Engineer: The target is a bacterial MarR family transcriptional regulator: MAEICIKRIYEAAEPDDGFRVLVDRLWPRGISKSRAALADWWKDIAPSPELRTWFGHKAEHFAEFAEKYRVELSTGTAGPTHMVTVAEHLKAGENITLLYGAKDPEINHARVLREWMYAMMDK
The starting binder is a nanobody: QLQLVESGGGLVQAGGSLRLSCTASGSALLLGWFRQGPGKEREFVAYIIIILGATYYADSVKGRFTISRDNAKNTLYLQMNSLKSEDTAVYYCAAAVLRSGKEYYVWGKGTRVTVSS

The two are predicted to dock like this:
Amino acid sequence: MAEICIKRIYEAAEPDDGFRVLVDRLWPRGISKSRAALADWWKDIAPSPELRTWFGHKAEHFAEFAEKYRVELSTGTAGPTHMVTVAEHLKAGENITLLYGAKDPEINHARVLREWMYAMMDK
Amino acid sequence: QLQLVESGGGLVQAGGSLRLSCTASGSALLLGWFRQGPGKEREFVAYIIIILGATYYADSVKGRFTISRDNAKNTLYLQMNSLKSEDTAVYYCAAAVLRSGKEYYVWGKGTRVTVSS
């Protein structure tokens, strides 16, 4: 069954990545468009600039960051809109890979986003 | 182009009910309701992601509002019960479609709901 995956944008693109989409608001440093191999760039699904600045990648803030980010996703238009694309690709048997720039593989918004997307599909 | 026409708004006393309708002129992948209260930003109320058969509600309306649709009439409904003054808003029908691989959002003109105390 097709899946929603997450991957640092600096890792090599693989065919099994499927639909590759960048979920950062800003273009990550040190990567070319050709190396990124994006299908799309969903700037508007990234955490708001205010929330990102408040979070500051501080581990002690991550739980609260995740709650606030889920509210942004659920109450805005970007989350539900992009879920249409997510659902279409998964139903067609194609993986979607959420690409992010942050170094920490555990403390990043892409993990929160992936969990939110799965929660939306369970409703 | 997909067109969305809302109806059913009006003045109602707190505790009352209204049913909003939205007729779509074509197919959509998501149908939903958003609202904008006086001096506030537009906020989500409820939607149906058609391809998933999934519904989702804002916490503020869970248990009071029910979203549904009639496929034969291509009509989306929002049944609003136990209305509160904070539900006063212009309610917008919204649809998402996928055109040439790109998400495209269409909005209705809105229908006004006023809840008096």
């Amino acid at each position: 069954m097709a899946e929603i995956c997450i991957k640092r944008i600096y890792e090599a693109a693989e065919p099994d990545d499927g639909f590759r989409v960048l979920v950062d608001r800003l273009w990550p440093r040190g990567i070319s468009k050709s190396r990124a191999a994006l299908a799309d760039w969903w700037k508007d699904i990234a955490p708001s600039p205010e929330l990102r600045t408040w979070f500051g990648h501080k581990a002690e803030h991550f739980a609260e960051f995740a709650e606030k980010y889920r509210v942004e996703l659920s109450t805005g238009t970007a989350g539900p809109t992009h879920m249409v694309t997510v659902a279409e690709h998964l139903k067609a048997g194609e993986n979607i890979t959420l690409l992010y720039g942050a170094k920490d593989p555990e403390i990043n918004h892409a993990r929160v986003l992936r969990e939110w997307m799965y929660a939306m599909m369970d409703k | 182009q997909l067109q969305l026409v809302e109806s059913g708004g009006g003045l109602v006393q707190a505790g009352g009910s209204l049913r909003l309708s939205c007729t779509a002129s074509g197919s959509a992948l998501l149908l939903g309701w958003f609202r904008q209260g006086p001096g506030k930003e537009r906020e989500f109320v409820a939607y149906i992601i058609i391809i998933l058969g999934a519904t989702y509600y804002a916490d503020s309306v869970k248990g009071r509002f029910t979203i549904s649709r009639d496929n034969a009439k291509n009509t989306l409904y929002l049944q609003m019960n136990s209305l509160k003054s904070e539900d006063t808003a212009v309610y917008y029908c919204a649809a998402a479609v996928l055109r040439s691989g790109k998400e495209y959002y269409v909005w209705g003109k809105g229908t006004r709901v006023t809840v008096s105390s």
Where do they meet?

Analyst: On a mostly helical patch of the target. Numbering each chain sequentially, binder L29, L30, Y47, I51 and L52 cover a largely nonpolar surface including target P80, V84, A87, M120 and M121. Binder F34, F44 and W107 gather around target S74 to T77, while binder L98 rests against target E88. All structures and outcomes here are computed predictions, untested by experiment.

Engineer: Is this binder improved by L29->Y, I51->Q and G53->Y together?

Analyst: It appears not; predicted binding worsens. Originally, L29 lies against target V84, I51 meets target A87, E88 and K91, and G53 grazes target K123. The variant cannot be placed reliably. Added bulk or polarity may disturb the fit, but the substitutions cannot be judged separately. The start remains the running best.

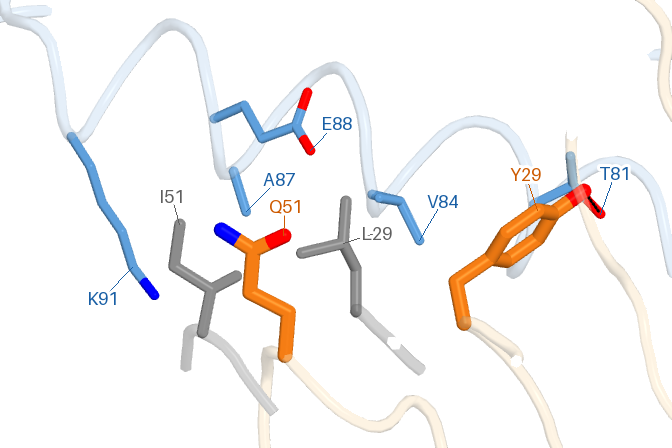
I51->Q and L29->Y, with old side chains gray, new ones orange, and target residues, including V84, A87, E88 and K91, blue. Each close-up shows one of several predicted models, with close polar atoms joined by dashes; the text follows the consensus of the predictions, so the two can differ.

Engineer: In which direction does A54->S push binding?

Analyst: Nowhere; the prediction stays about level, so alanine remains. Contact with target K123 gives way to a hydrogen bond with the backbone of target M120, possibly an even trade.

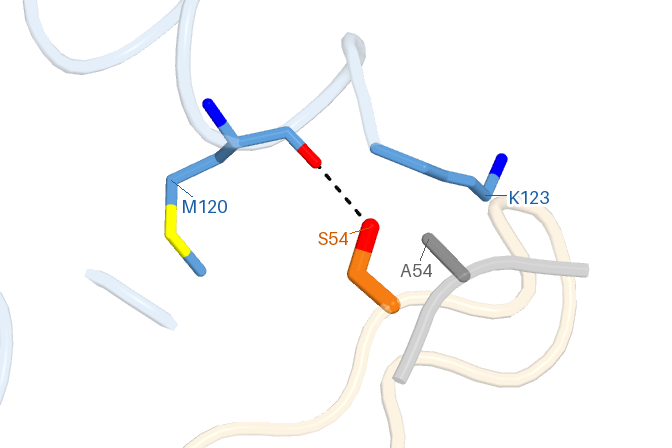
A54->S beside target M120 and K123.

Engineer: Is L98->F likely to hurt the interaction?

Analyst: Yes, it is predicted to hurt, so leucine stays. L98 leans on target E88, whereas the variant has no dependable pose. A rigid aromatic ring may fit poorly beside that acidic residue.

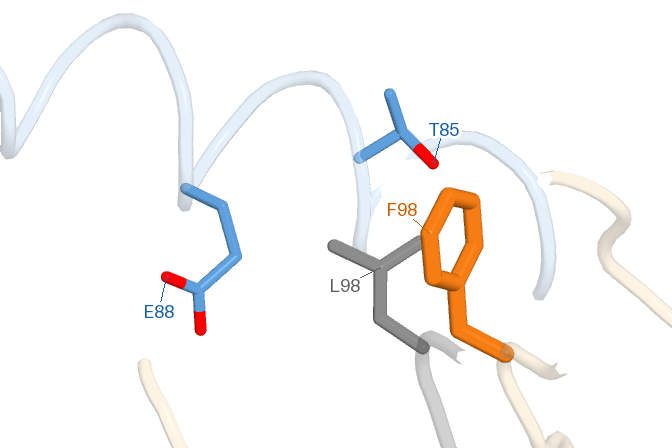
L98->F near target T85 and E88.

Engineer: Does S100->D improve the binder?

Analyst: It appears so in the predictions, and this becomes the running best. Neither residue touches the target steadily, and binder Y56 loses its hydrogen bond to target S74, so the contacts don't explain the gain.

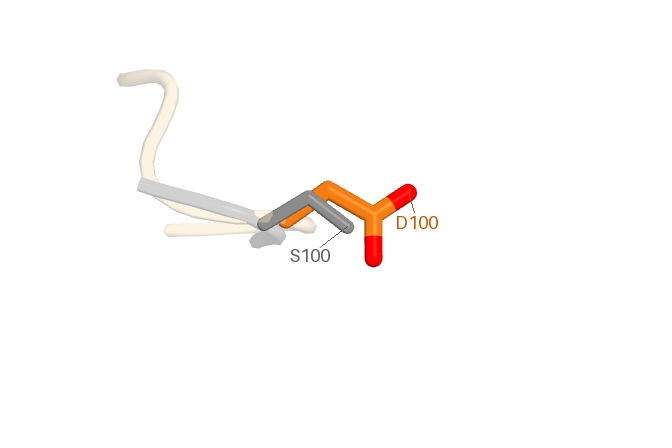
S100->D, with no target residue close enough to draw.

Engineer: Which way does K102->Q move binding?

Analyst: Sharply downward in the model, so lysine stays. K102 has no steady target contact, yet replacing it with neutral glutamine leaves the binder's placement uncertain. The contacts offer no reason why.

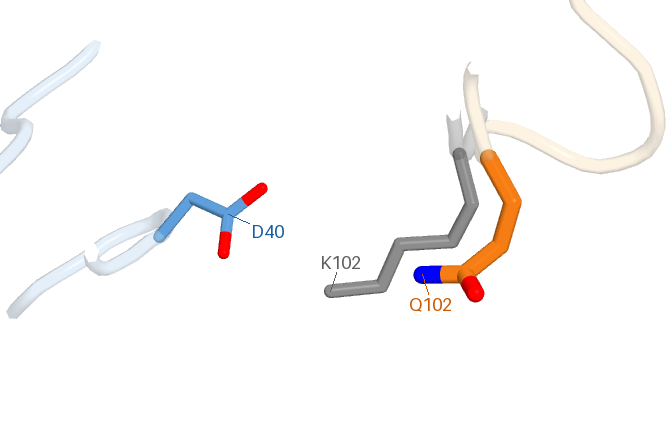
K102->Q with target D40.

Engineer: Would Y56->D harm the interaction?

Analyst: Yes, weaker binding is expected, and tyrosine is kept. Y56 rests on target S74, while the aspartate variant has no trustworthy pose. A short, charged side chain may be unable to replace the ring's broad packing surface.

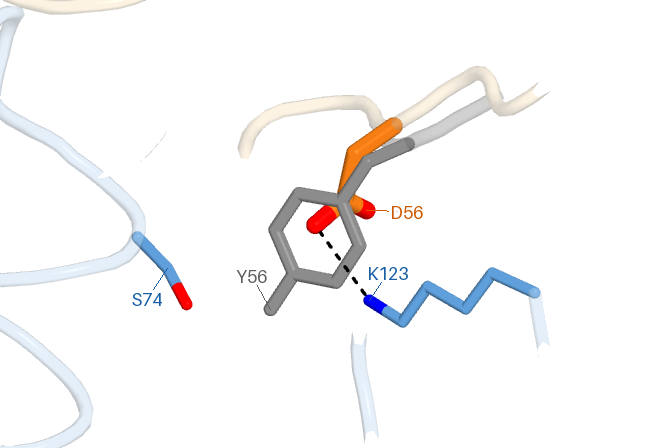
Y56->D near target S74 and K123.

Engineer: Is the binder better with L52->K, Y56->S and Y105->N?

Analyst: It appears not; predicted binding is far worse, and none is kept. L52 sits against target A87 and M121, Y56 against target S74, and Y105 against target T77 and T81. The new contacts are uncertain. Putting charge on a nonpolar patch while removing aromatic rings plausibly costs packing.

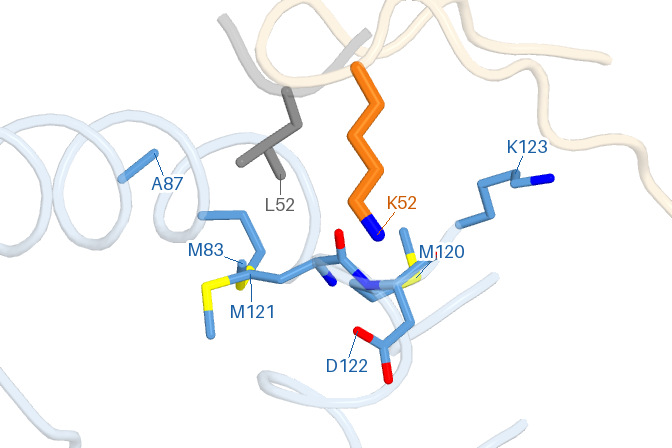
L52->K laid onto the earlier design's pose, near target M83, A87, M120 and M121.

Engineer: With D100 now in the binder, in which direction does A54->S push binding?

Analyst: Upward, by prediction, so the running best now carries S54 and D100. Serine again trades contact with target K123 for a hydrogen bond to the backbone of target M120. A small hydroxyl suits an accessible backbone group, but the same trade is neutral in the starting design, so that bond alone doesn't explain the gain.

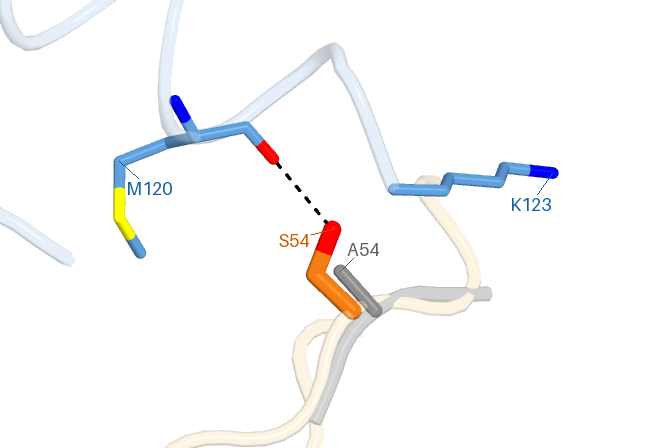
A54->S with target M120 and K123.

Engineer: Are Y47->L, I51->N and E103->T likely to hurt?

Analyst: Yes, the predicted loss is large, and the running best stands. Y47 hydrogen-bonds to the backbone of target S74 and covers target P80 and M120. I51 meets target A87 and E88, and E103 hydrogen-bonds to target H82 and T85. No reliable arrangement emerges for the variant. Leucine lacks the hydroxyl, asparagine is polar and threonine is short, and any of these could matter.

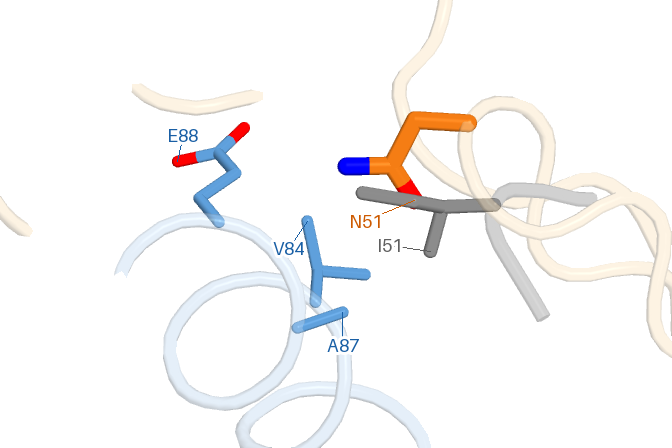
I51->N near target V84, A87 and E88.

Engineer: Is the binder improved by T55->A?

Analyst: It appears not; modelled binding worsens greatly, so threonine stays. Neither residue contacts the target steadily, but the neighbours shift. Binder S54 loses its hydrogen bond to target M120 and settles against target K123. Binder Y56 leaves target S74 to touch M120 and bond to its backbone. Threonine may therefore help position this stretch of the binder.

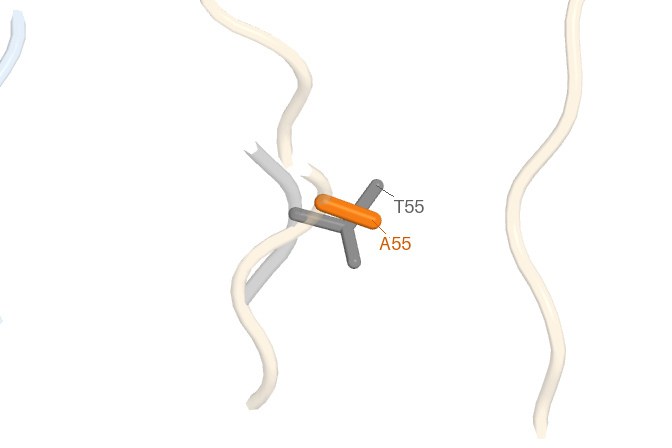
T55->A, with no target residue near enough to show.

Engineer: Where do L30->H, I51->L and L98->V take binding?

Analyst: Far downward in the prediction, so all are dropped. L30 touches target P80, I51 target A87 and E88, and L98 target V84 and E88. The variant's pose is unresolved. Histidine's polarity or the altered branching of the other side chains could spoil the fit.

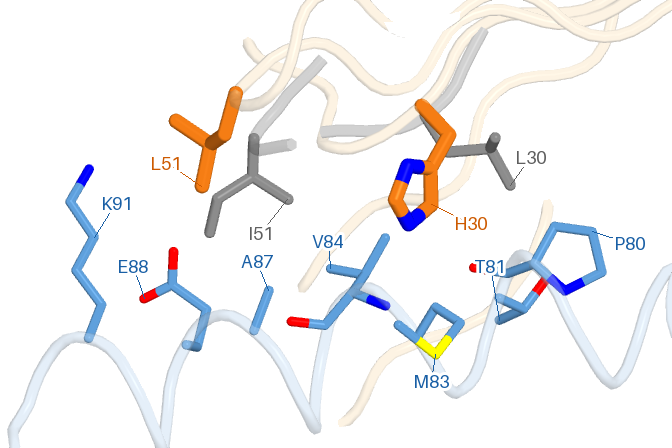
I51->L and L30->H laid onto the earlier design's pose, near target P80, V84, A87 and E88.

Engineer: Is L29->Y alone likely to damage the interaction?

Analyst: Yes, severely, according to the model, and leucine stays. L29 makes a nonpolar contact with target V84, and with tyrosine the binder finds no convincing placement. The larger ring may crowd that spot.

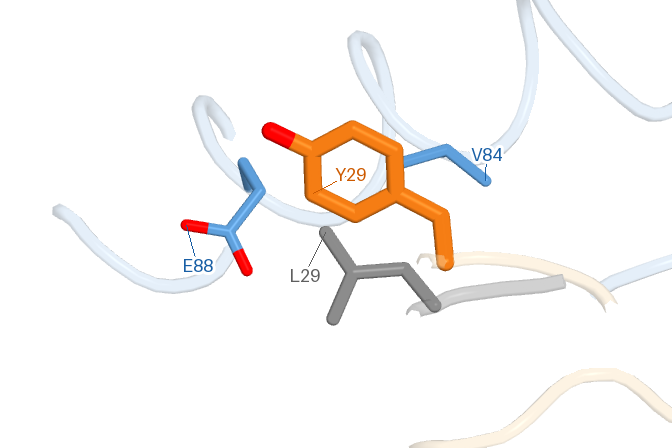
L29->Y laid onto the earlier design's pose, beside target V84 and E88.

Engineer: Does L98->I make a better binder?

Analyst: It appears not; computed binding falls steeply, and the running best holds. Leucine fits against target V84 and E88, while the isoleucine variant cannot be positioned with confidence. The side chains are equal in size, so branching nearer the backbone may be the difficulty.

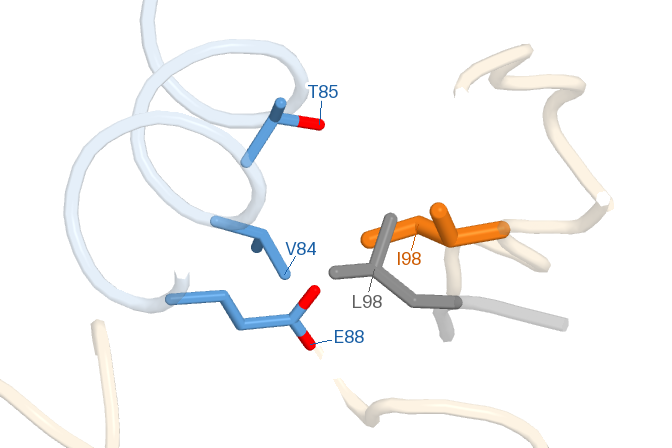
L98->I near target V84, T85 and E88.

Engineer: In which direction do Y47->F, L52->G and Y105->D push binding?

Analyst: Strongly downward, as modelled, and none carries forward. Phenylalanine lacks the hydroxyl with which Y47 can bond to the backbone of target S74. Glycine removes the side chain covering target A87 and M121, and aspartate adds charge where Y105 brushes target T77 and T81. Without a reliable pose, these remain possible causes.

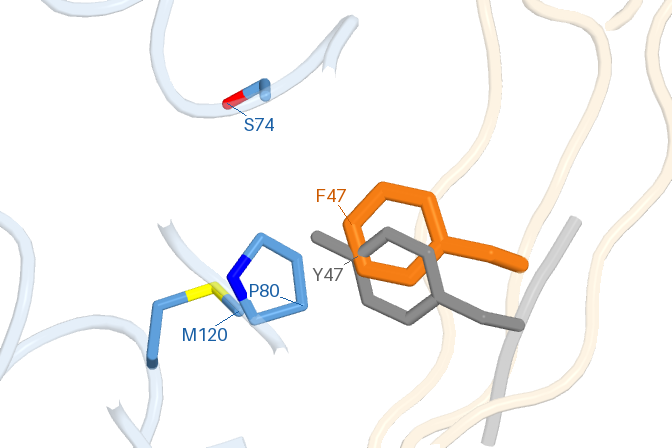
Y47->F beside target S74, P80 and M120.

Engineer: Would I51->L, S54->N and Y56->F hurt?

Analyst: Yes, much weaker binding is predicted, so they are set aside. I51 contacts target A87 and E88, S54 bonds to the backbone of target M120, and Y56 touches target S74. Where their replacements sit is unclear. Each substitution is chemically modest, which suggests that this region is sensitive to exact shape.

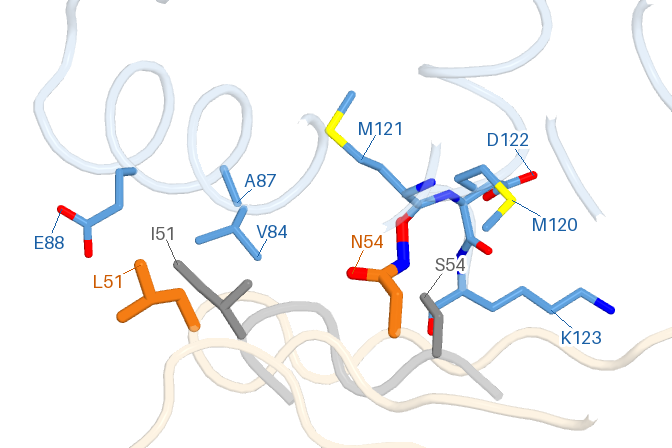
I51->L and S54->N near target A87, E88, M120 and K123.

Engineer: Is the binder improved by I51->V, E103->L and Y105->F?

Analyst: It appears not; predicted binding drops heavily, leaving the running best unchanged. Valine offers less surface than I51 to target A87 and E88, and leucine cannot reproduce E103's hydrogen bonds to target H82 and T85. Y105 only skims target T77 and T81. The variant's placement is doubtful, and no substitution can be singled out.

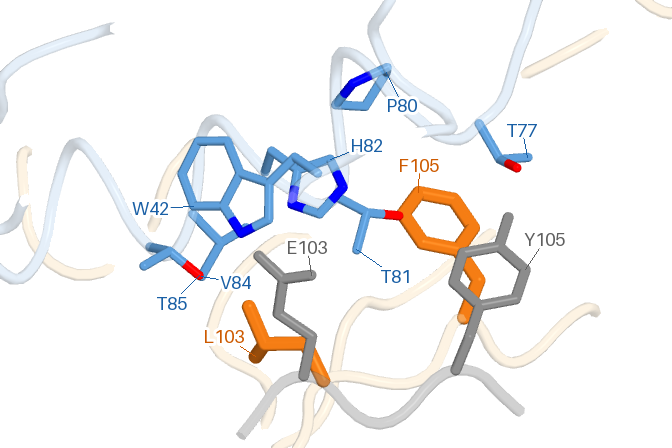
E103->L and Y105->F near target T77, T81, H82 and T85.

Engineer: Which way do A96->L, L98->R and D100->S push binding?

Analyst: Far upward in the prediction, making this the running best. A96 hardly reaches target T81, whereas leucine lies against both T81 and V84. R98 replaces leucine's packing with a salt bridge to target E88, and binder position 100 still has no steady contact. Binder F44 gains a backbone-to-backbone hydrogen bond with target T75 and contact with target T77 and P80. Meanwhile, binder I49 leaves target P80, and binder E103 loses its contact with target T81 and its bond to H82. Filling a gap and pairing opposite charges plausibly outweigh those losses, though the credit belongs to the whole set.

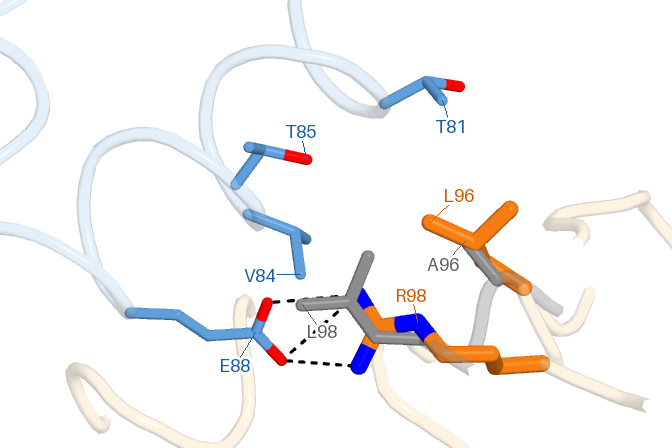
L98->R and A96->L with target T81, V84, T85 and E88.

Engineer: Is Y47->N likely to hurt the interaction?

Analyst: Yes, a large loss is predicted, so tyrosine stays. Asparagine only grazes target P80 and M120 and loses the hydrogen bond to the backbone of target S74. Binder F44 also loses its newly gained contacts. Tyrosine seems to supply both reach and packing surface, and may steady its neighbour.

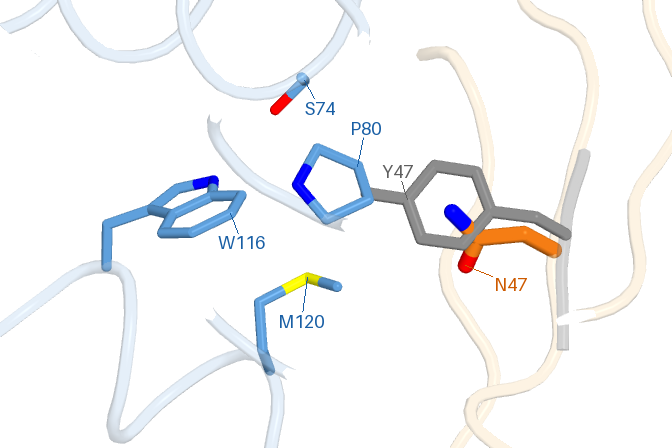
Y47->N near target S74, P80, W116 and M120.

Engineer: Do L30->I, L96->Y and Y105->F improve the binder?

Analyst: It appears not; predicted binding is about the same, and the running best stays. I30 extends its contact from target P80 to T81 and V84, while Y96 keeps target T81 but loses V84. F105 rests on target T77 and T81 without tyrosine's hydrogen bond to T81. Binder F34 and F44 leave target T77, and F44 loses its bond to target T75. Gains and losses may cancel.

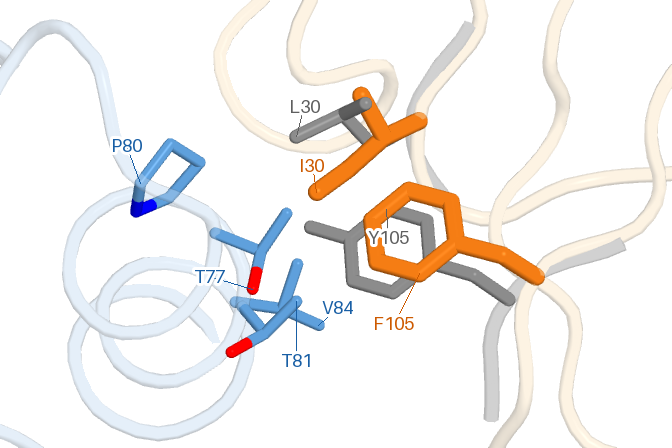
Y105->F and L30->I near target T77, P80, T81 and V84.

Engineer: Which design is best overall?

Analyst: The one carrying A54->S, A96->L and L98->R, with a confidently modelled interface and far better predicted binding than the start: QLQLVESGGGLVQAGGSLRLSCTASGSALLLGWFRQGPGKEREFVAYIIIILGSTYYADSVKGRFTISRDNAKNTLYLQMNSLKSEDTAVYYCAALVRRSGKEYYVWGKGTRVTVSS

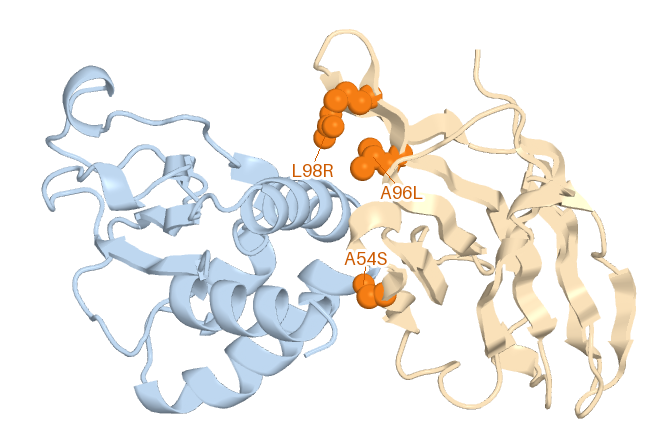
The final complex, with the target pale blue, the binder pale orange and the side chains that differ from the start as orange spheres.

Engineer: What does this target want from a binder?

Analyst: The predictions favor aliphatic side chains over its helical surface: binder L29 and L96 on target V84, binder L30 on target P80, and binder I51 and L52 around target A87. They favor tyrosine at binder position 47, spanning target P80 and M120 while bonding to the backbone of S74, and they retain binder Y56 near target M120. Binder aromatics F34, F44, Y105 and W107 surround target T77. The best design also pairs binder R98 with target E88, although that benefit is not isolated, and keeps serine at binder position 54, whose value depends on context.

They disfavor tyrosine at binder position 29, phenylalanine or isoleucine at 98, asparagine at 47 and aspartate at 56. Combinations that replace binder I51 or L52 also fare poorly. Finally, they favor keeping binder T55 and K102, even though neither holds the target steadily.